Scientist: The target is small ribosomal subunit protein bS6: MRKYETVFIVNPDLDDEATEAVVEKILDTINNTKGEVVKADKWGTKKLAYEVQDYKAGYYTVVNFKGEAETVDELERVYRITDTILKFLILKDEE

The starting binder is a nanobody, numbered sequentially along its chain: DVQLQASGGGSVQAGGSLRLSCVASQNLSRFQLLGWYRQVPGSQRERVALILFGAPVYAGSVEGRFTISRDNAKNSIYLQMNNLKPEDSAVYYCRAGRTRIYWGQGTQVTVSS

The predicted pose of the binder on its target:
Amino acid sequence: MRKYETVFIVNPDLDDEATEAVVEKILDTINNTKGEVVKADKWGTKKLAYEVQDYKAGYYTVVNFKGEAETVDELERVYRITDTILKFLILKDEE
Amino acid sequence: DVQLQASGGGSVQAGGSLRLSCVASQNLSRFQLLGWYRQVPGSQRERVALILFGAPVYAGSVEGRFTISRDNAKNSIYLQMNNLKPEDSAVYYCRAGRTRIYWGQGTQVTVSS
Repeated sequence: MRKYETVFIVNPDLDDEATEAVVEKILDTINNTKGEVVKADKWGTKKLAYEVQDYKAGYYTVVNFKGEAETVDELERVYRITDTILKFLILKDEE
Repeated sequence: DVQLQASGGGSVQAGGSLRLSCVASQNLSRFQLLGWYRQVPGSQRERVALILFGAPVYAGSVEGRFTISRDNAKNSIYLQMNNLKPEDSAVYYCRAGRTRIYWGQGTQVTVSS
């Protein structure tokens, strides 16, 4: 497995339950593709530098995980099709 | 390959100020994650202040006292640290991410009471 960090921003207008469901979907994606979540750090709602889809803020989560190429490919696919995710990054944390 | 060089650490008394600098070997505009982490011996590195997607975000323990900024013309990021406390003593690392994470060498900050 290789180490990764992903950062994603969730639509700030979701209630707490819906926000948690989006975060859980991302964590489950990692765990279900031969990955291992190391740490999930919920930073909450923060201002954006510019509007994204007419939003001026977003709910930030940072996840450190270990995974395979399959893990990253599926995570990227899920991000792209999940309308409540406004922005994301996936970065290698190795070495 | 990206190289990051951090500087500006030192010793100050509580209540003092320091400004950390980090110079990148490449244009910062290509990075969507830039920031500062710190580490006390025996602990994990902790996030201090980041610029994520162009917006600054701070750890709660430093909010209101620290300011992160960048100067794209100088390929530099800065951390202005005001009202320093002994618990801010740590090795500070700059960090940048584009497709992978790059770390600078640490710079020691020591705050004495």

Colleague: All structures and binding changes here are computed predictions, not measurements.

Scientist: In the binder's CDR2, V57 lies against the target's W43 and K46. Would V57D be predicted to bind weaker than the starting design, or stronger?

Colleague: Stronger, most likely. Aspartate keeps both contacts and adds a salt bridge to K46, which probably outweighs the one lost between binder R47 and target D41. This mutant becomes the template for further swaps.

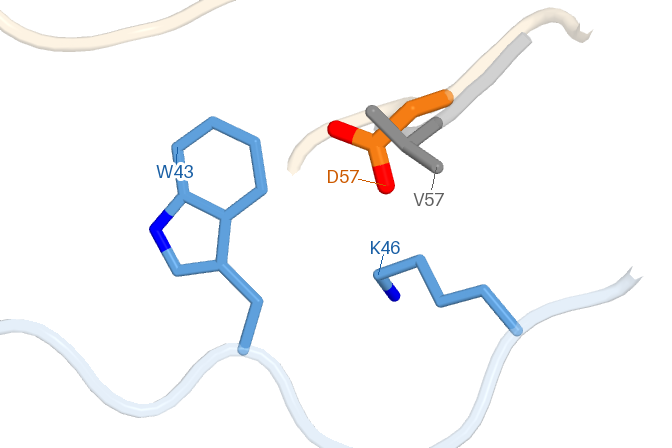
V57D beside target W43 and K46, with the old side chain gray, the new one orange and target residues blue. The close-ups each come from a single predicted structure, whose polar contacts are dashed; a bond that most other predictions lack is treated as absent in the text.

Scientist: Nearby, binder A55 touches target A49. Is A55V expected to be worse at binding than the template?

Colleague: Yes, it is predicted to be worse, so alanine stays. Valine reaches target K47 and L48 as well as A49, but its branched shape may fit poorly in the loop as it stands.

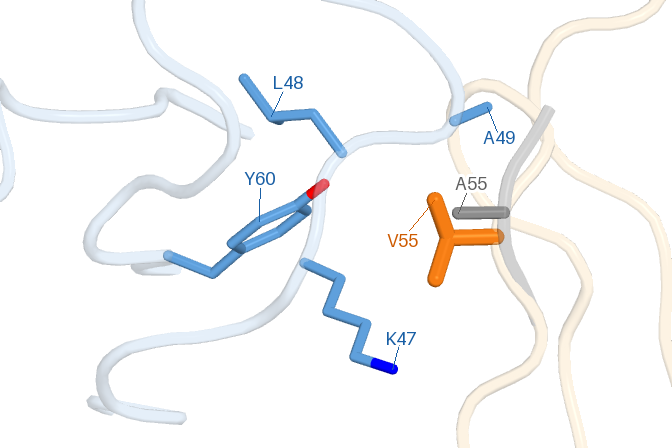
A55V with target K47, L48, A49 and Y60.

Scientist: Binder T99, in CDR3, makes a backbone-to-backbone hydrogen bond with target K92. I only have budget for mutants that improve predicted binding. Does T99E qualify?

Colleague: It doesn't; predicted binding is flat. Glutamate keeps that bond, which needs no particular side chain, and adds no contact.

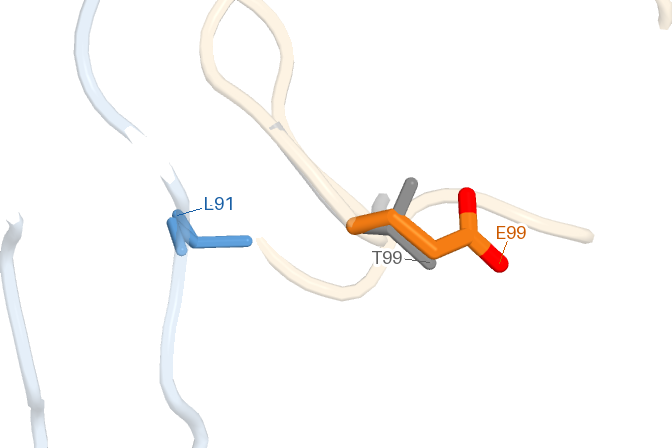
T99E near target L91.

Scientist: Binder F53, in CDR2, nestles among target V7, I9, Y60, K87, F88 and L89. Predict the consequence of F53Q for target engagement.

Colleague: Probably much weaker engagement. Glutamine hydrogen-bonds to target Y50 but retains only K87 from the old set, and binder L33 loses target L91. A polar amide seems a poor substitute for a ring on this largely hydrophobic patch.

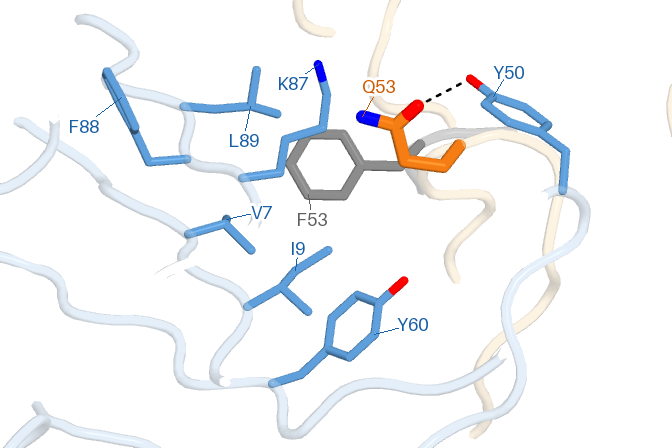
F53Q among target V7, I9, Y50, Y60, K87, F88 and L89.

Scientist: Back to binder T99 and its backbone bond to target K92. Is T99N predicted to bind weaker than the template, or stronger?

Colleague: Probably neither; the predictions are roughly equal. The bond survives with asparagine, and although binder L33 slips off target L91, that has little apparent cost here.

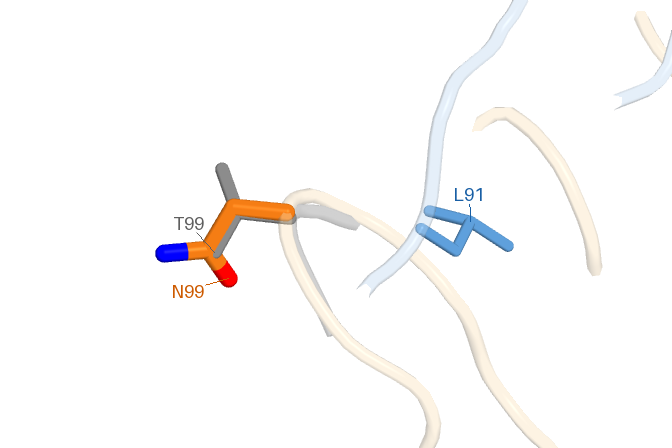
T99N near target L91.

Scientist: In CDR1, binder L33 rests on target L91. Is L33K modelled as a worse binder than the template?

Colleague: Yes, far worse in the prediction. Lysine forms a salt bridge with target E5 but gives up L91. The ion pair probably cannot repay the cost of putting a charge in hydrophobic surroundings.

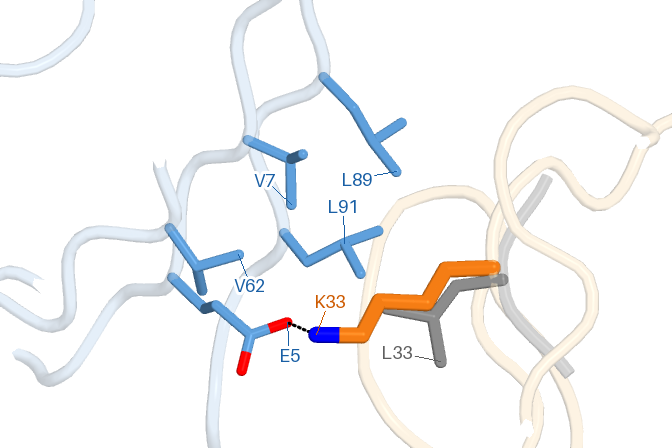
L33K with target E5, V7, V62, L89 and L91.

Scientist: Does L33M, at that same contact with target L91, earn a place in my budget?

Colleague: It does; predicted binding goes up, and this is the new template. Methionine touches the same L91, so the contacts don't explain the gain, though a flexible nonpolar chain may settle more comfortably.

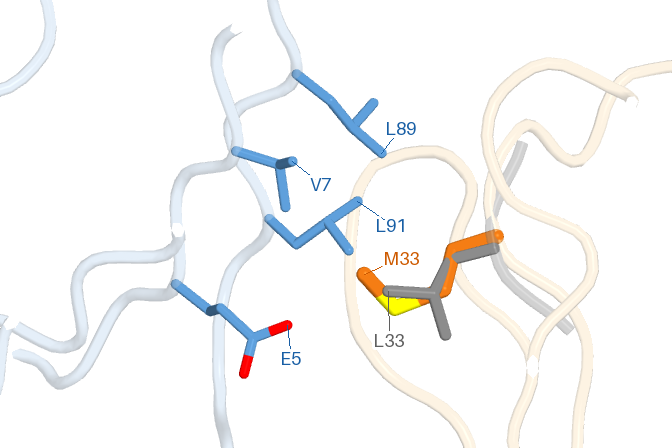
L33M with target E5, V7, L89 and L91.

Scientist: Binder T99 still bonds to target K92 through its backbone. What does T99E do to predicted engagement on this template?

Colleague: Probably nothing. The bond persists, and glutamate again finds no partner of its own.

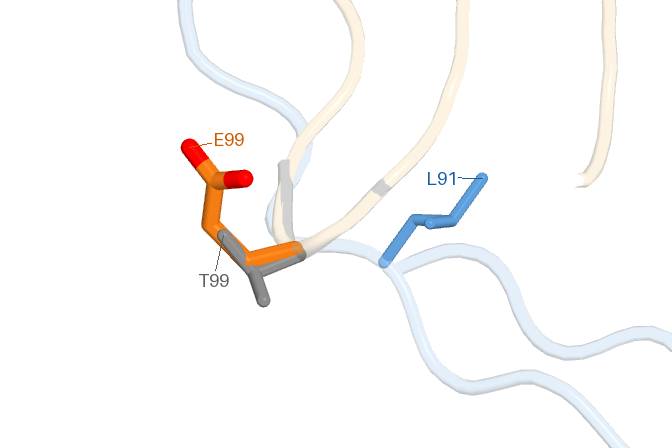
T99E beside target L91.

Scientist: In CDR2, binder L52 contacts target V7, W43 and Y60, while binder A55 touches target A49. Would L52V with A55V be expected to bind weaker, or stronger?

Colleague: Stronger, most likely, and both enter the template. V52 keeps all three contacts and adds a backbone hydrogen bond to Y60, while V55 meets target K46, L48, A49 and Y60. Binder M33 also gains target E5, though binder F53 loses target F88. Since A55V alone was unfavorable, shrinking residue 52 may let the loop reseat to accommodate it, but no mutant isolates L52V.

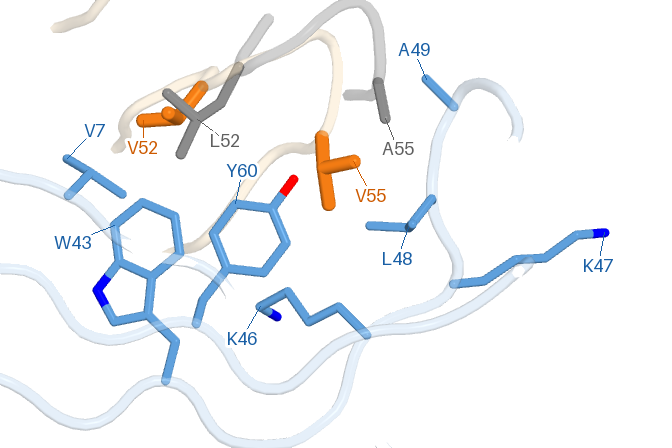
L52V and A55V with target V7, W43, K46, K47, L48, A49 and Y60.

Scientist: Binder M33 now spans target E5 and L91. Is reverting it, M33L, worse for computed binding?

Colleague: Yes, the prediction is worse, so methionine stays. Leucine holds L91 but not E5, and binder R47 loses target W43. Methionine's longer reach may help, and it is now favored in two backgrounds.

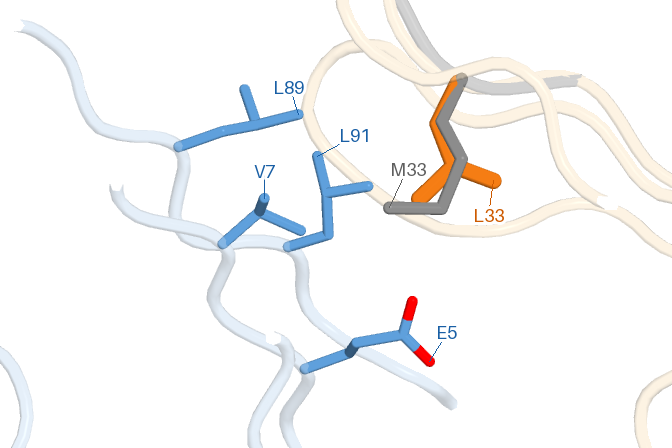
M33L with target E5, V7, L89 and L91.

Scientist: Binder G54, in CDR2, only grazes target A49. Does G54L qualify as an improvement?

Colleague: It doesn't; computed binding is flat, and glycine remains. Leucine leans on target A49 and Y50, but extra contact with this loop apparently buys little.

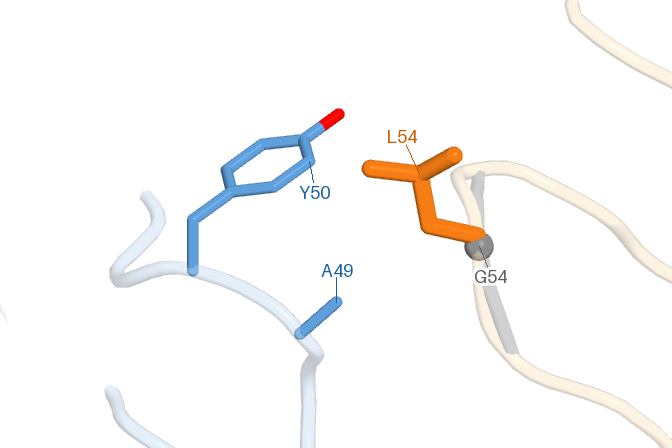
G54L beside target A49 and Y50.

Scientist: Binder F53 currently touches target I9, K87 and L89. Predict the effect of F53W on engagement.

Colleague: Probably stronger engagement, and tryptophan joins the template. It keeps those three and adds target V7, Y60 and F88, although binder R47 loses target W43. The larger ring likely fills the hydrophobic patch that glutamine served so poorly.

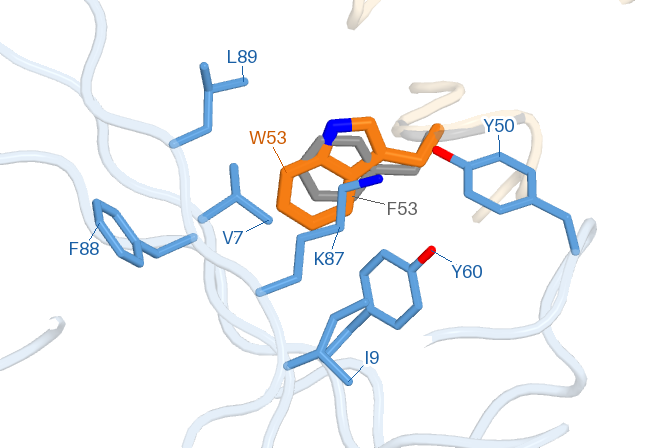
F53W among target V7, I9, Y50, Y60, K87, F88 and L89.

Scientist: Binder V55 sits against target K46, L48 and Y60, and binder T99 has its backbone bond to target K92. Would V55F plus T99Q be predicted to bind weaker, or stronger?

Colleague: Much weaker, most likely, so neither is kept. Q99 preserves the bond, but F55 touches only target K46 and K47. Hydrogen bonds from binder V52 to target Y60 and binder W103 to target D93 also vanish. Given the tolerance at 99, I suspect the bulky ring displaces CDR2, though the swaps aren't separated.

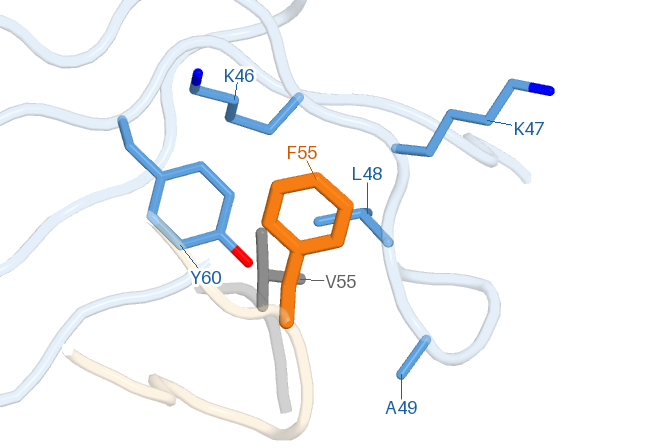
V55F with target K46, K47, L48, A49 and Y60.

Scientist: With binder T99 bonded to target K92 as before, is T99E worse than the present template?

Colleague: No, it is predicted to be equivalent, and threonine stays. This time glutamate merely brushes target I90, L91 and K92, without the backbone bond. That bond alone may matter little.

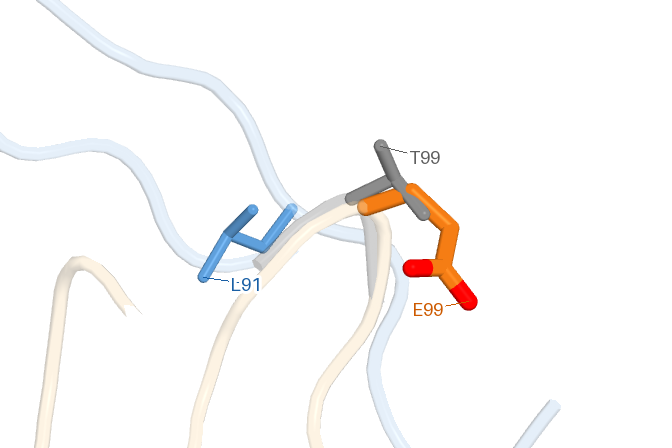
T99E alongside target L91.

Scientist: In CDR3, binder G97 skims target L91. Binder I101 contacts target E5, L91 and D93, with a backbone bond to target K92. Is G97K with I101F worth my budget?

Colleague: It isn't; predicted binding drops sharply, and both are discarded. K97 reaches L91 and binder R95 gains a salt bridge to D93, but F101 hardly meets the target. Both backbone bonds to K92, from binder 99 and 101, disappear. The added bulk probably lifts CDR3 off that strand, and either swap could be responsible.

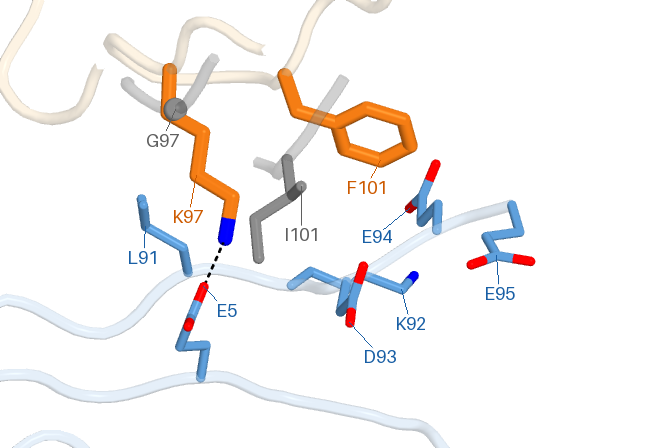
G97K and I101F with target E5, L91, K92, D93, E94 and E95.

Scientist: Binder V52 touches target V7, W43 and Y60, with a backbone bond to Y60. What would V52F mean for modelled engagement?

Colleague: Probably far weaker engagement. Phenylalanine keeps V7 and W43 and reaches target V62 and L89, but loses Y60 entirely. Binder R47 also loses its salt bridge to target D41. The ring seems too large to let CDR2 sit close.

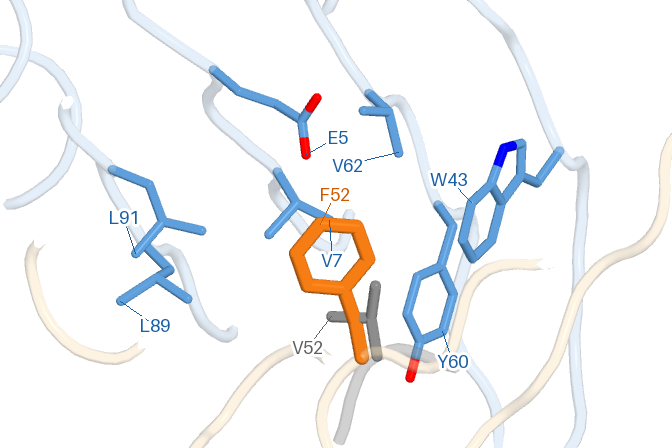
V52F among target E5, V7, W43, Y60, V62, L89 and L91.

Scientist: Binder R100, in CDR3, lies along target K92. Is R100H expected to bind weaker, or stronger?

Colleague: Probably neither; the predictions come out about equal, so arginine stays. Histidine makes the same contact, suggesting that arginine's charge is not essential.

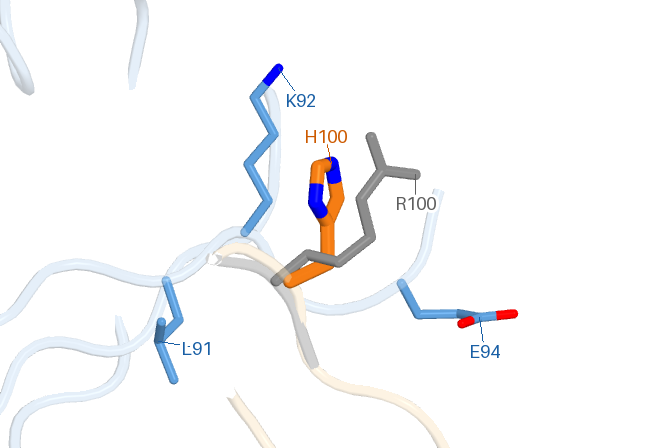
R100H near target L91, K92 and E94.

Scientist: Which design is best overall?

Colleague: The one carrying L33M, L52V, F53W, A55V and V57D. It is predicted to bind far better than the start, with a confidently modelled interface: DVQLQASGGGSVQAGGSLRLSCVASQNLSRFQMLGWYRQVPGSQRERVALIVWGVPDYAGSVEGRFTISRDNAKNSIYLQMNNLKPEDSAVYYCRAGRTRIYWGQGTQVTVSS

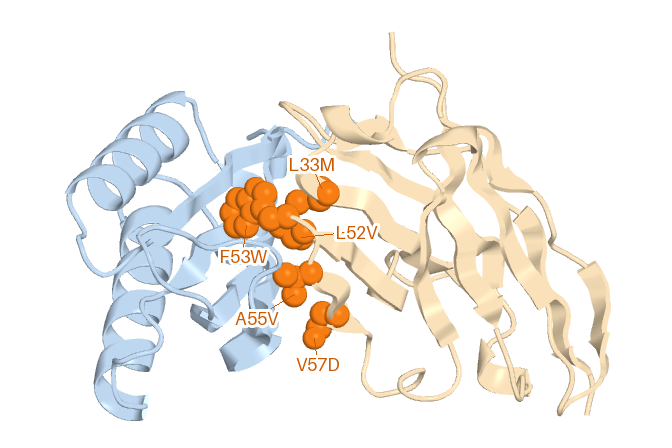
The final complex, with the target pale blue, the binder pale orange and side chains that differ from the start as orange spheres.

Scientist: So what does this target want from a binder?

Colleague: The predictions favor nonpolar coverage of its strands, led by CDR2. Binder 53 suits a large aromatic over target V7, I9, Y60 and K87 through L89. Valines at binder 52 and 55 work as a pair around target Y60, aspartate at 57 complements target K46, and methionine at 33 spans target E5 and L91.

The best model also retains binder I101 bonded to the backbone of target K92, with salt bridges from binder R47 to target D41 and binder R95 to target E5. Binder 54, 99 and 100 tolerate the single swaps tried, without gain.

The predictions argue against glutamine at 53, lysine at 33, phenylalanine at 52 and, with less certainty about the culprit, extra bulk at 55, 97 or 101. A new polar bond does not appear to make up for lost hydrophobic fit.